# Editing a helical minibinder against a bacterial BolA family regulator

The surface covered by the binder consisted of a helix, the neighboring strands and nearby loops of a bacterial BolA family transcriptional regulator. It combined hydrophobic side chains, charged groups and backbone available for hydrogen bonding. All structures and effects on binding described here were computed, not measured.

Target sequence: MSLQEERIIQIRRRLTEVFCPESLTVLDESDHHIDHVNTTKGEKGHFFVCIVAKAFENKNLVDCHRMVYSALCDFMKSDIHALRIQAKSS

Starting minibinder, 92 residues: SETEEERKRRLMREFKEEVKAILRNLRARVKERDDKEDVEFVIGKLKNAADVRDKDKLREFIELVDALADLMSKKDREAIKARLRKMIGALD

Folding the sequences together gives this model.
């Protein structure tokens, strides 16, 4: 299992715990071959999250993005370089 | 004389700085703390997107600018989006 696959599993677990989503997709979006980021430290990935949850009801788009980034704040420090988000209410 | 690649890089920097200036001015004008925090959040996303030169992050940023529509003039919103689209085009 690659580092990116382990990260996806962990990200999915965290978002499931926080939002109990009706729909959740987490994809690796690293187009430039993750292999040039094979150092012992500091490497991060590109991810896409599409999430549908009741928690986003009556939230503006900035709030939805903030909520997802807040849930993933640990990952933003060590694992996520760029995160593209589509968040919708149920 | 400037190469095409050098010209594209210069334009990317200029567009980014123009967008940042508009958003910083907006942050200074908004009254509510929560609104200031929303604008600051979007500024942070711009720095991240432009630094990675990632078209998908720039497209996401356009959506975030639309989320600030109630806080900014239509003129500023369209100016930001036009520059962001030019940045995306420069990555092709």
């Amino acid at each position: 299992m690659s580092l990116q696959e382990e990260r996806i599993i962990q990200i999915r677990r965290r978002l499931t715990e926080v939002f109990c989503p009706e729909s959740l997709t987490v994809l690796d979006e690293s187009d430039h071959h993750i292999d040039h980021v094979n150092t012992t430290k500091g490497e991060k990935g590109h991810f896409f999250v599409c999430i549908v949850a009741k928690a986003f009801e009556n939230k503006n788009l900035v709030d939805c993005h903030r909520m997802v980034y807040s849930a993933l704040c640990d990952f933003m420090k060590s694992d996520i370089h760029a995160l593209r988000i589509q968040a919708k209410s149920s | 004389s400037e190469t095409e690649e050098e010209r594209k890089r210069r334009l990317m920097r200029e567009f980014k700085e123009e967008v940042k200036a508009i958003l910083r001015n907006l942050r200074a004008r908004v009254k509510e703390r929560d609104d200031k925090e929303d604008v600051e959040f979007v500024i942070g996303k711009l720095k991240n997107a432009a630094d990675v030169r990632d078209k998908d992050k720039l497209r996401e940023f356009i959506e975030l600018v639309d989320a600030l529509a109630d806080l900014m003039s239509k003129k500023d919103r369209e100016a930001i989006k036009a520059r962001l689209r030019k940045m995306i085009g420069a990555l092709d």

On the target, the helix presented L61, V62, D63, H65, R66 and Y69. The strands contributed H46, A82, L83, R84 and I85, and the loops E29, N60 and H81. A script chose the edits, all of them in the binder. Each mutant was made from, and compared with, the best design so far, here called the parent sequence.

## 1. N25→A and D66→N

Predicted affinity was essentially unchanged by N25→A and D66→N. The edits removed an amide from binder helix 1 and a negative charge from helix 3. Neither the starting design nor this mutant could be placed reliably on the target, and the start remained the parent sequence.

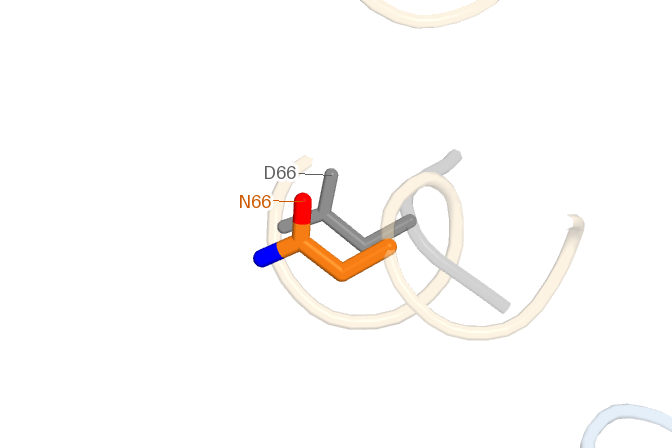
D66→N, with the earlier binder laid onto the mutant's pose, the old side chain in gray and the new in orange; target residues, blue in close-ups, were too distant to draw. Throughout, dashed lines are the polar contacts of just the one model drawn; the discussion ignores those that don't recur across predictions.

## 2. D56→L and L68→V

The calculation disfavored D56→L with L68→V. Both lay in binder helix 3, where one replaced an acid with a hydrophobic group and the other introduced a shorter, β-branched residue. Valine generally suits helices less well than leucine, but without a dependable pose the cause stayed unknown.

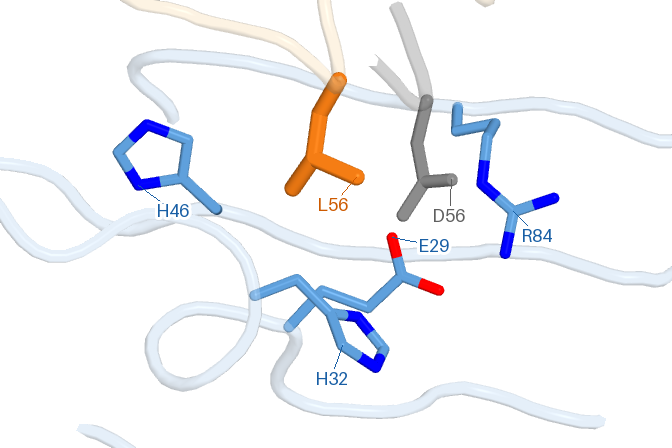
D56→L with target E29, H32, H46 and R84.

## 3. E63→M and L68→E

With E63→M and L68→E, predicted affinity fell. In effect, the pair moved a negative charge along binder helix 3 and left a hydrophobic side chain in its old place. The binding mode remained uncertain, so no contact could account for the loss.

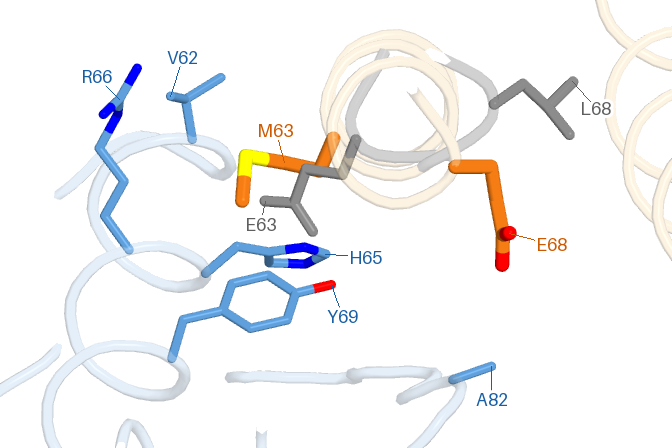
E63→M and L68→E, overlaid in the mutant's pose, with target V62, H65, R66, Y69 and A82.

## 4. D38→Y and V52→N

The mutant carrying D38→Y and V52→N was expected to be a weaker binder. Its second helix exchanged a small acid for an aromatic ring and a hydrophobic side chain for an amide. Neither could be assigned a trustworthy partner on the target.

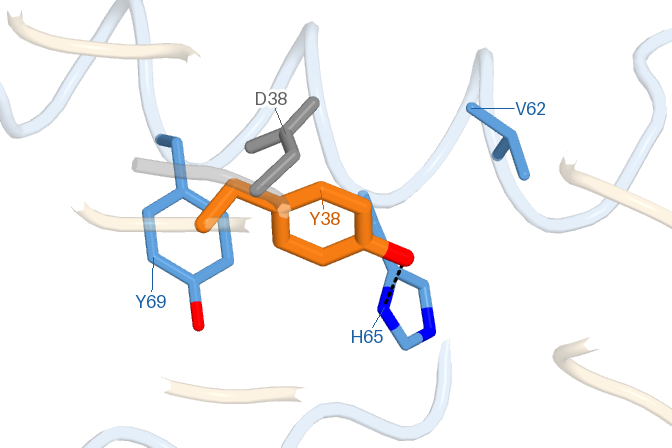
D38→Y, overlaid in the mutant's pose, with target V62, H65 and Y69.

## 5. E60→G and L68→D

E60→G and L68→D together lowered predicted affinity. Glycine and aspartate are both poorer helix formers than the residues they replaced, so binder helix 3 may have been destabilized. There was no well-defined interface against which to check this idea.

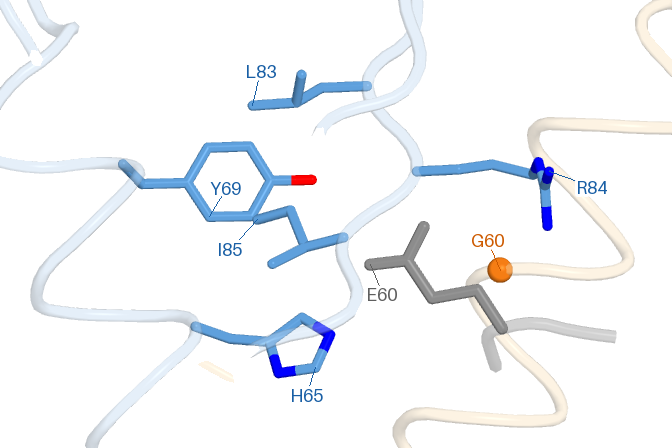
E60→G with target H65, Y69, L83, R84 and I85.

## 6. V42→H and E63→Y

The combination of V42→H and E63→Y was disfavored by the calculation. It added bulky rings with polar groups to binder helices 2 and 3, and the binder still found no definite position on the target.

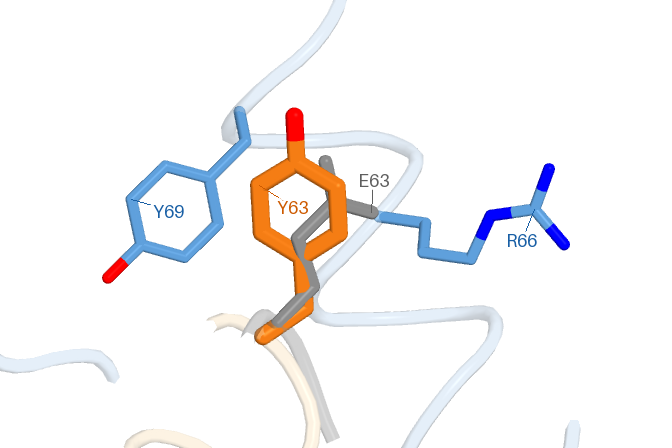
E63→Y, overlaid in the mutant's pose, with target R66 and Y69.

## 7. D38→M and F41→M

Predicted affinity dropped after D38→M and F41→M. Flexible methionines replaced an acid and an aromatic ring about one turn apart on binder helix 2. Contacts could not be established for either the old or the new side chains.

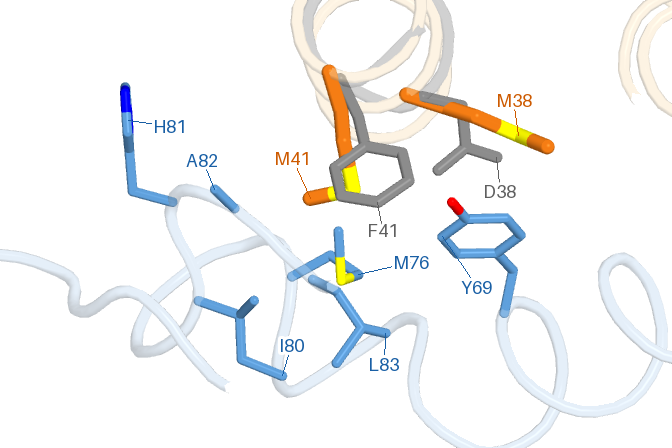
F41→M and D38→M, overlaid in the mutant's pose, with target Y69, M76, I80, H81, A82 and L83.

## 8. E37→W and E63→R

A weaker binder was expected from E37→W and E63→R. Two glutamates gave way to a large indole and a basic group, shifting the binder's charge in the positive direction. The complex was too uncertain to show which change mattered.

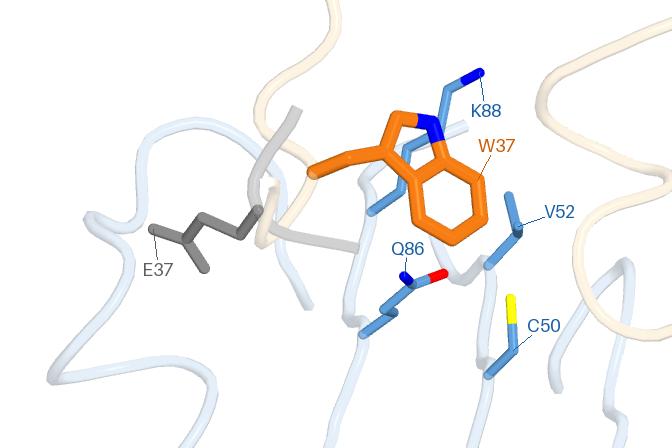
E37→W, overlaid in the mutant's pose, with target C50, V52, Q86 and K88.

## 9. E37→D and E60→L

E37→D with E60→L was disfavored in the calculation. One edit shortened an acid on binder helix 2, and the other made a position on helix 3 hydrophobic. No reliable pose emerged, and the starting design stayed the parent sequence.

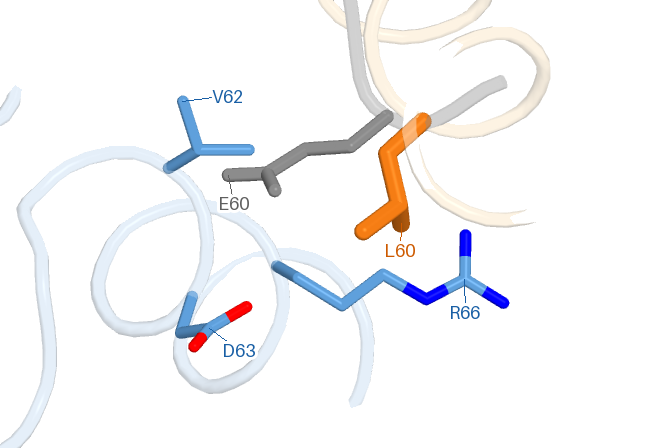
E60→L, overlaid in the mutant's pose, with target V62, D63 and R66.

## 10. K57→Y and E63→D

Predicted affinity rose sharply with K57→Y and E63→D. The binder now adopted a well-defined pose, in which its Y57 lay against target R84 and its D63 only grazed target L61. An aromatic ring can rest against arginine, whereas lysine carries the same positive charge, which offered a plausible explanation. The edits arrived together, however, so neither could be credited alone. Both were carried forward in the new parent sequence.

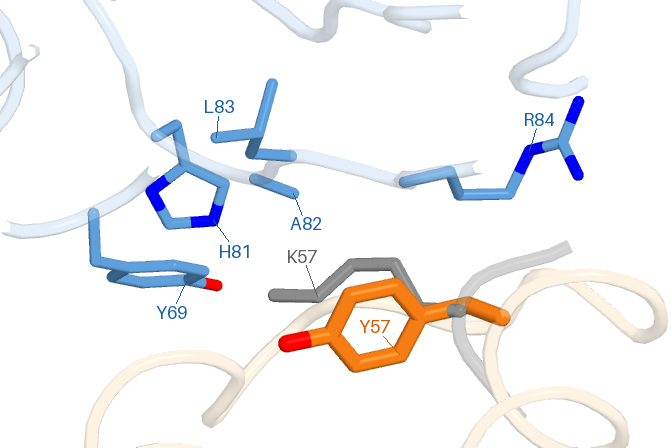
K57→Y with target Y69, H81, A82, L83 and R84.

## 11. N48→S and D63→F

The calculation strongly disfavored N48→S with D63→F. In the parent sequence, binder N48 had only brushed target H81, and binder D63 had been equally marginal at target L61. Yet shortening the first and placing a large hydrophobic ring at the second abolished the defined pose. Such light contacts did not explain so large an effect.

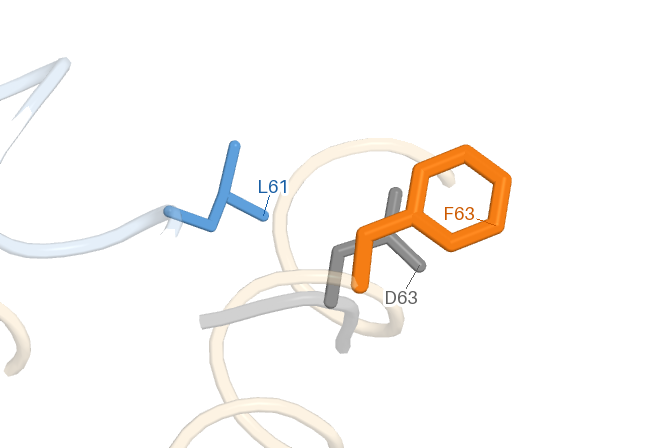
Binder D63→F with target L61.

## 12. Y57→F and E60→Q

Y57→F and E60→Q caused a steep fall in predicted affinity. Binder E60 had rested against target H65 and R84 and hydrogen-bonded to the backbone of I85, while binder Y57 also met R84. The edits largely preserved shape, removing a hydroxyl and a charge, but the placement became unreliable. Loss of the negative charge beside target R84 was a plausible cause, although the hydroxyl could also have mattered.

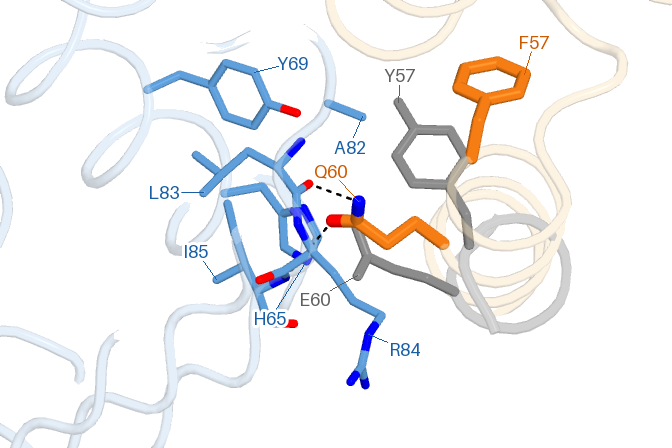
E60→Q and Y57→F with target H65, Y69, A82, L83, R84 and I85.

## 13. E37→S and A67→L

The E37→S, A67→L mutant was expected to be a much weaker binder. Binder E37 had hydrogen-bonded to target R66 through its backbone, which serine could in principle also do, and binder A67 had lightly touched target L61 and V62. The mutant had no settled pose. Leucine may have crowded the target helix, or serine may have weakened the binder's own.

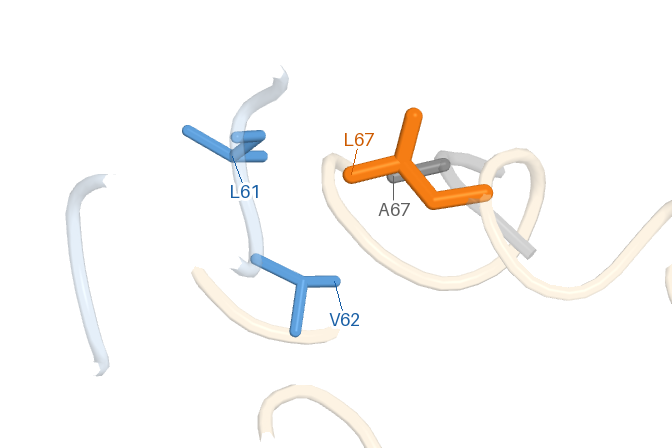
A67→L, overlaid in the pose of the parent sequence, with target L61 and V62.

## 14. Y57→K and L68→I

Predicted affinity fell when the reversion Y57→K was paired with L68→I. The binder kept a defined but shifted pose, with K57 against target A82 instead of R84. Binder I68, like the leucine before it, only skimmed target V62.

Elsewhere, binder E60 lost its packing against target H65 and R84, and relief of the close approach between binder D54 and the similarly acidic target E29 evidently did not compensate. Tyrosine was thus not essential for a defined pose, but it may have helped seat helix 3 over target R84.

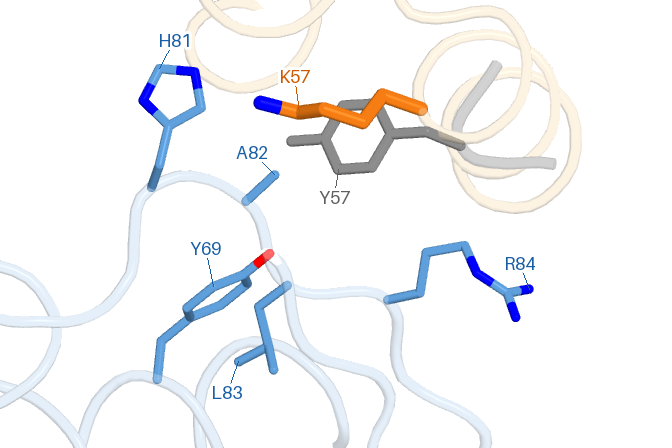
Y57→K with target Y69, H81, A82, L83 and R84.

## 15. F41→V and E60→H

F41→V with E60→H was heavily disfavored by the calculation. Binder F41 had spanned V62, H65, R66 and Y69 on the target helix, a patch that valine was probably too small to cover. Histidine removed the binder acid that had reached the backbone of target I85. Either change could have accounted for the loss of a reliable pose.

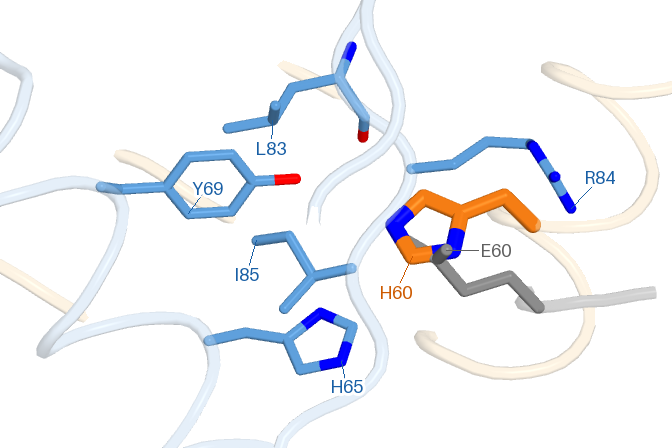
E60→H with target H65, Y69, L83, R84 and I85.

## 16. D38→M and E60→V

A large drop in predicted affinity followed D38→M and E60→V. Binder D38 had contacted target V62 and formed a salt bridge with target R66, despite lying near the acidic target D63. Hydrophobic replacements could reproduce neither that bridge nor the hydrogen bond from binder E60 to target I85, which probably explained why the binding mode became uncertain.

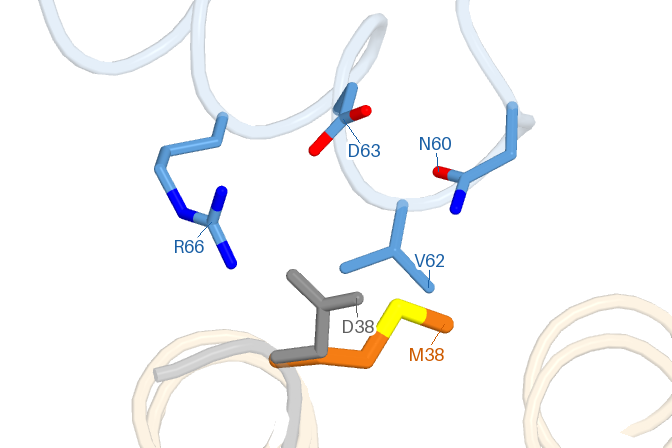
D38→M, overlaid in the pose of the parent sequence, with target N60, V62, D63 and R66.

## 17. F41→Q and K45→D

With F41→Q and K45→D, a far weaker binder was expected. Binder K45 had hydrogen-bonded to target Y69 and the backbone of target L83, a role ill suited to the short, oppositely charged aspartate. Glutamine meanwhile removed the ring that had lain along the target helix. No dependable pose remained, perhaps because both edits disturbed the region around target Y69.

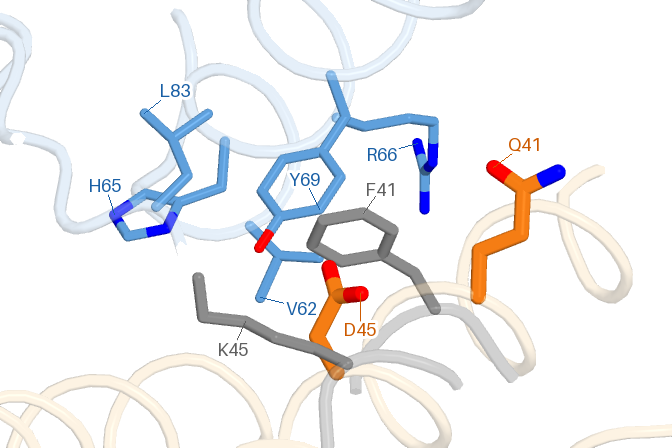
F41→Q and K45→D, overlaid in the pose of the parent sequence, with target V62, H65, R66, Y69 and L83.

## 18. F41→W and V52→F

F41→W and V52→F lowered predicted affinity. Binder W41 kept the contacts that phenylalanine had made with target V62, H65, R66 and Y69. By contrast, binder V52 had sat against target A82, whereas F52 found no consistent partner. This pointed to a poor fit of the ring at position 52, without excluding a cost from the larger tryptophan.

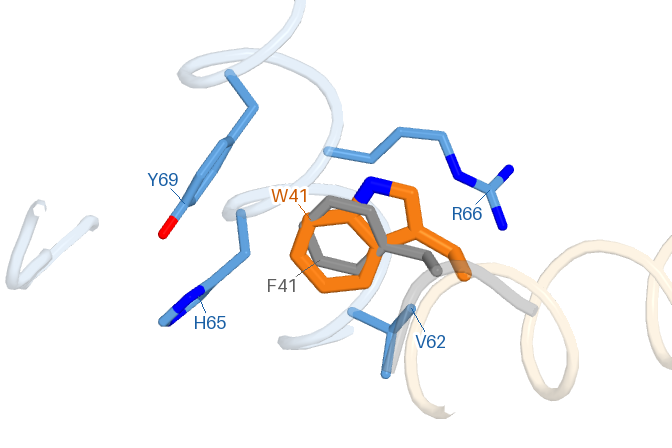
F41→W with target V62, H65, R66 and Y69.

## 19. G44→S and A90→L

The calculation strongly favored G44→S with A90→L. Neither position, in binder helices 2 and 4 respectively, made lasting contact with the target before or after. Elsewhere, binder N48 gained a hydrogen bond to the backbone of target H81, binder Y57 added packing against target A82, and binder L68 settled onto target V62.

The effect therefore appeared indirect. Replacing glycine may have stiffened helix 2, or leucine may have improved packing within the binder. Both edits were kept.

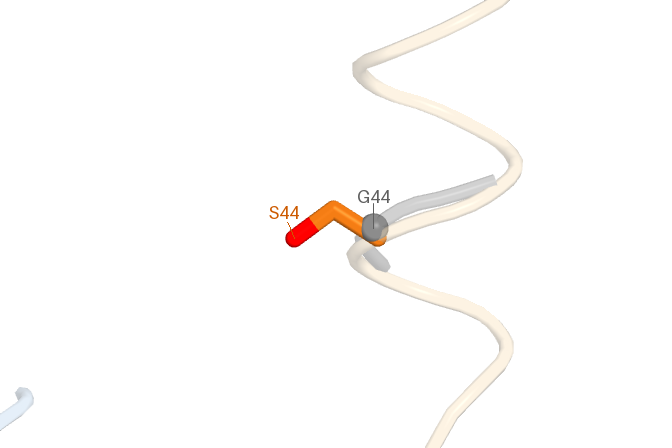
G44→S, with no target residue near enough to draw.

## The final design and what the target favored

Mutant 19 was the best design overall. It differed from the start by G44→S, K57→Y, E63→D and A90→L, and it had a far higher predicted affinity and a confidently modelled interface.

Final sequence: SETEEERKRRLMREFKEEVKAILRNLRARVKERDDKEDVEFVISKLKNAADVRDKDYLREFIDLVDALADLMSKKDREAIKARLRKMIGLLD

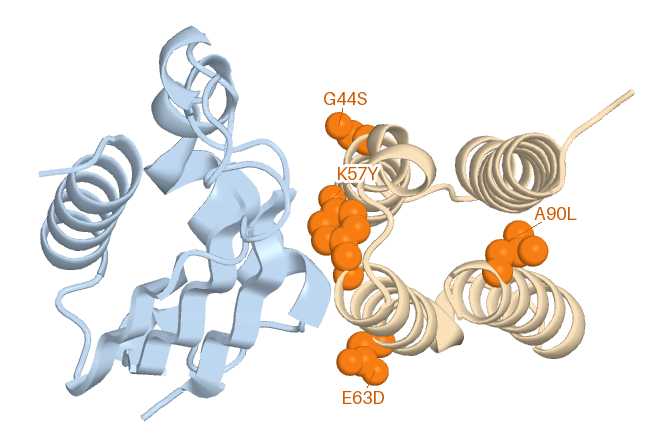
The whole final complex, with the target in pale blue, the binder in pale orange and the side chains that differed from the start as orange spheres.

The predictions favored an interface carried by binder helices 2 and 3. On helix 2, this meant an acid at position 38 to pair with target R66, and phenylalanine at 41 against target H65, R66 and Y69. A long hydrogen-bond donor at 45 reached target Y69 and the L83 backbone, an amide at 48 met the target H81 backbone, and a compact hydrophobic residue at 52 fitted against target H46 and A82.

On helix 3, the preferred residues were tyrosine at 57, across target A82, L83 and R84, and glutamate at 60, against target H65 and R84 and bonded to the I85 backbone. Binder L64, A67 and L68, with V42 from helix 2, provided nonpolar cover for the patch formed by target L61 and V62. Binder S44, D63 and L90 belonged to favored pairs despite making little or no contact.

The calculation disfavored mutants that removed the binder's acids at 38 or 60, reversed the charge at 45, lost the ring at 41, restored lysine at 57 or added bulk at 52, 63 or 67. Because every edit was tested with a partner, these position-by-position preferences remained inferences. Overall, the predictions favored aromatic packing flanked by polar side chains that reached the target's arginines and exposed backbone, and argued against trading those polar groups for hydrophobic ones.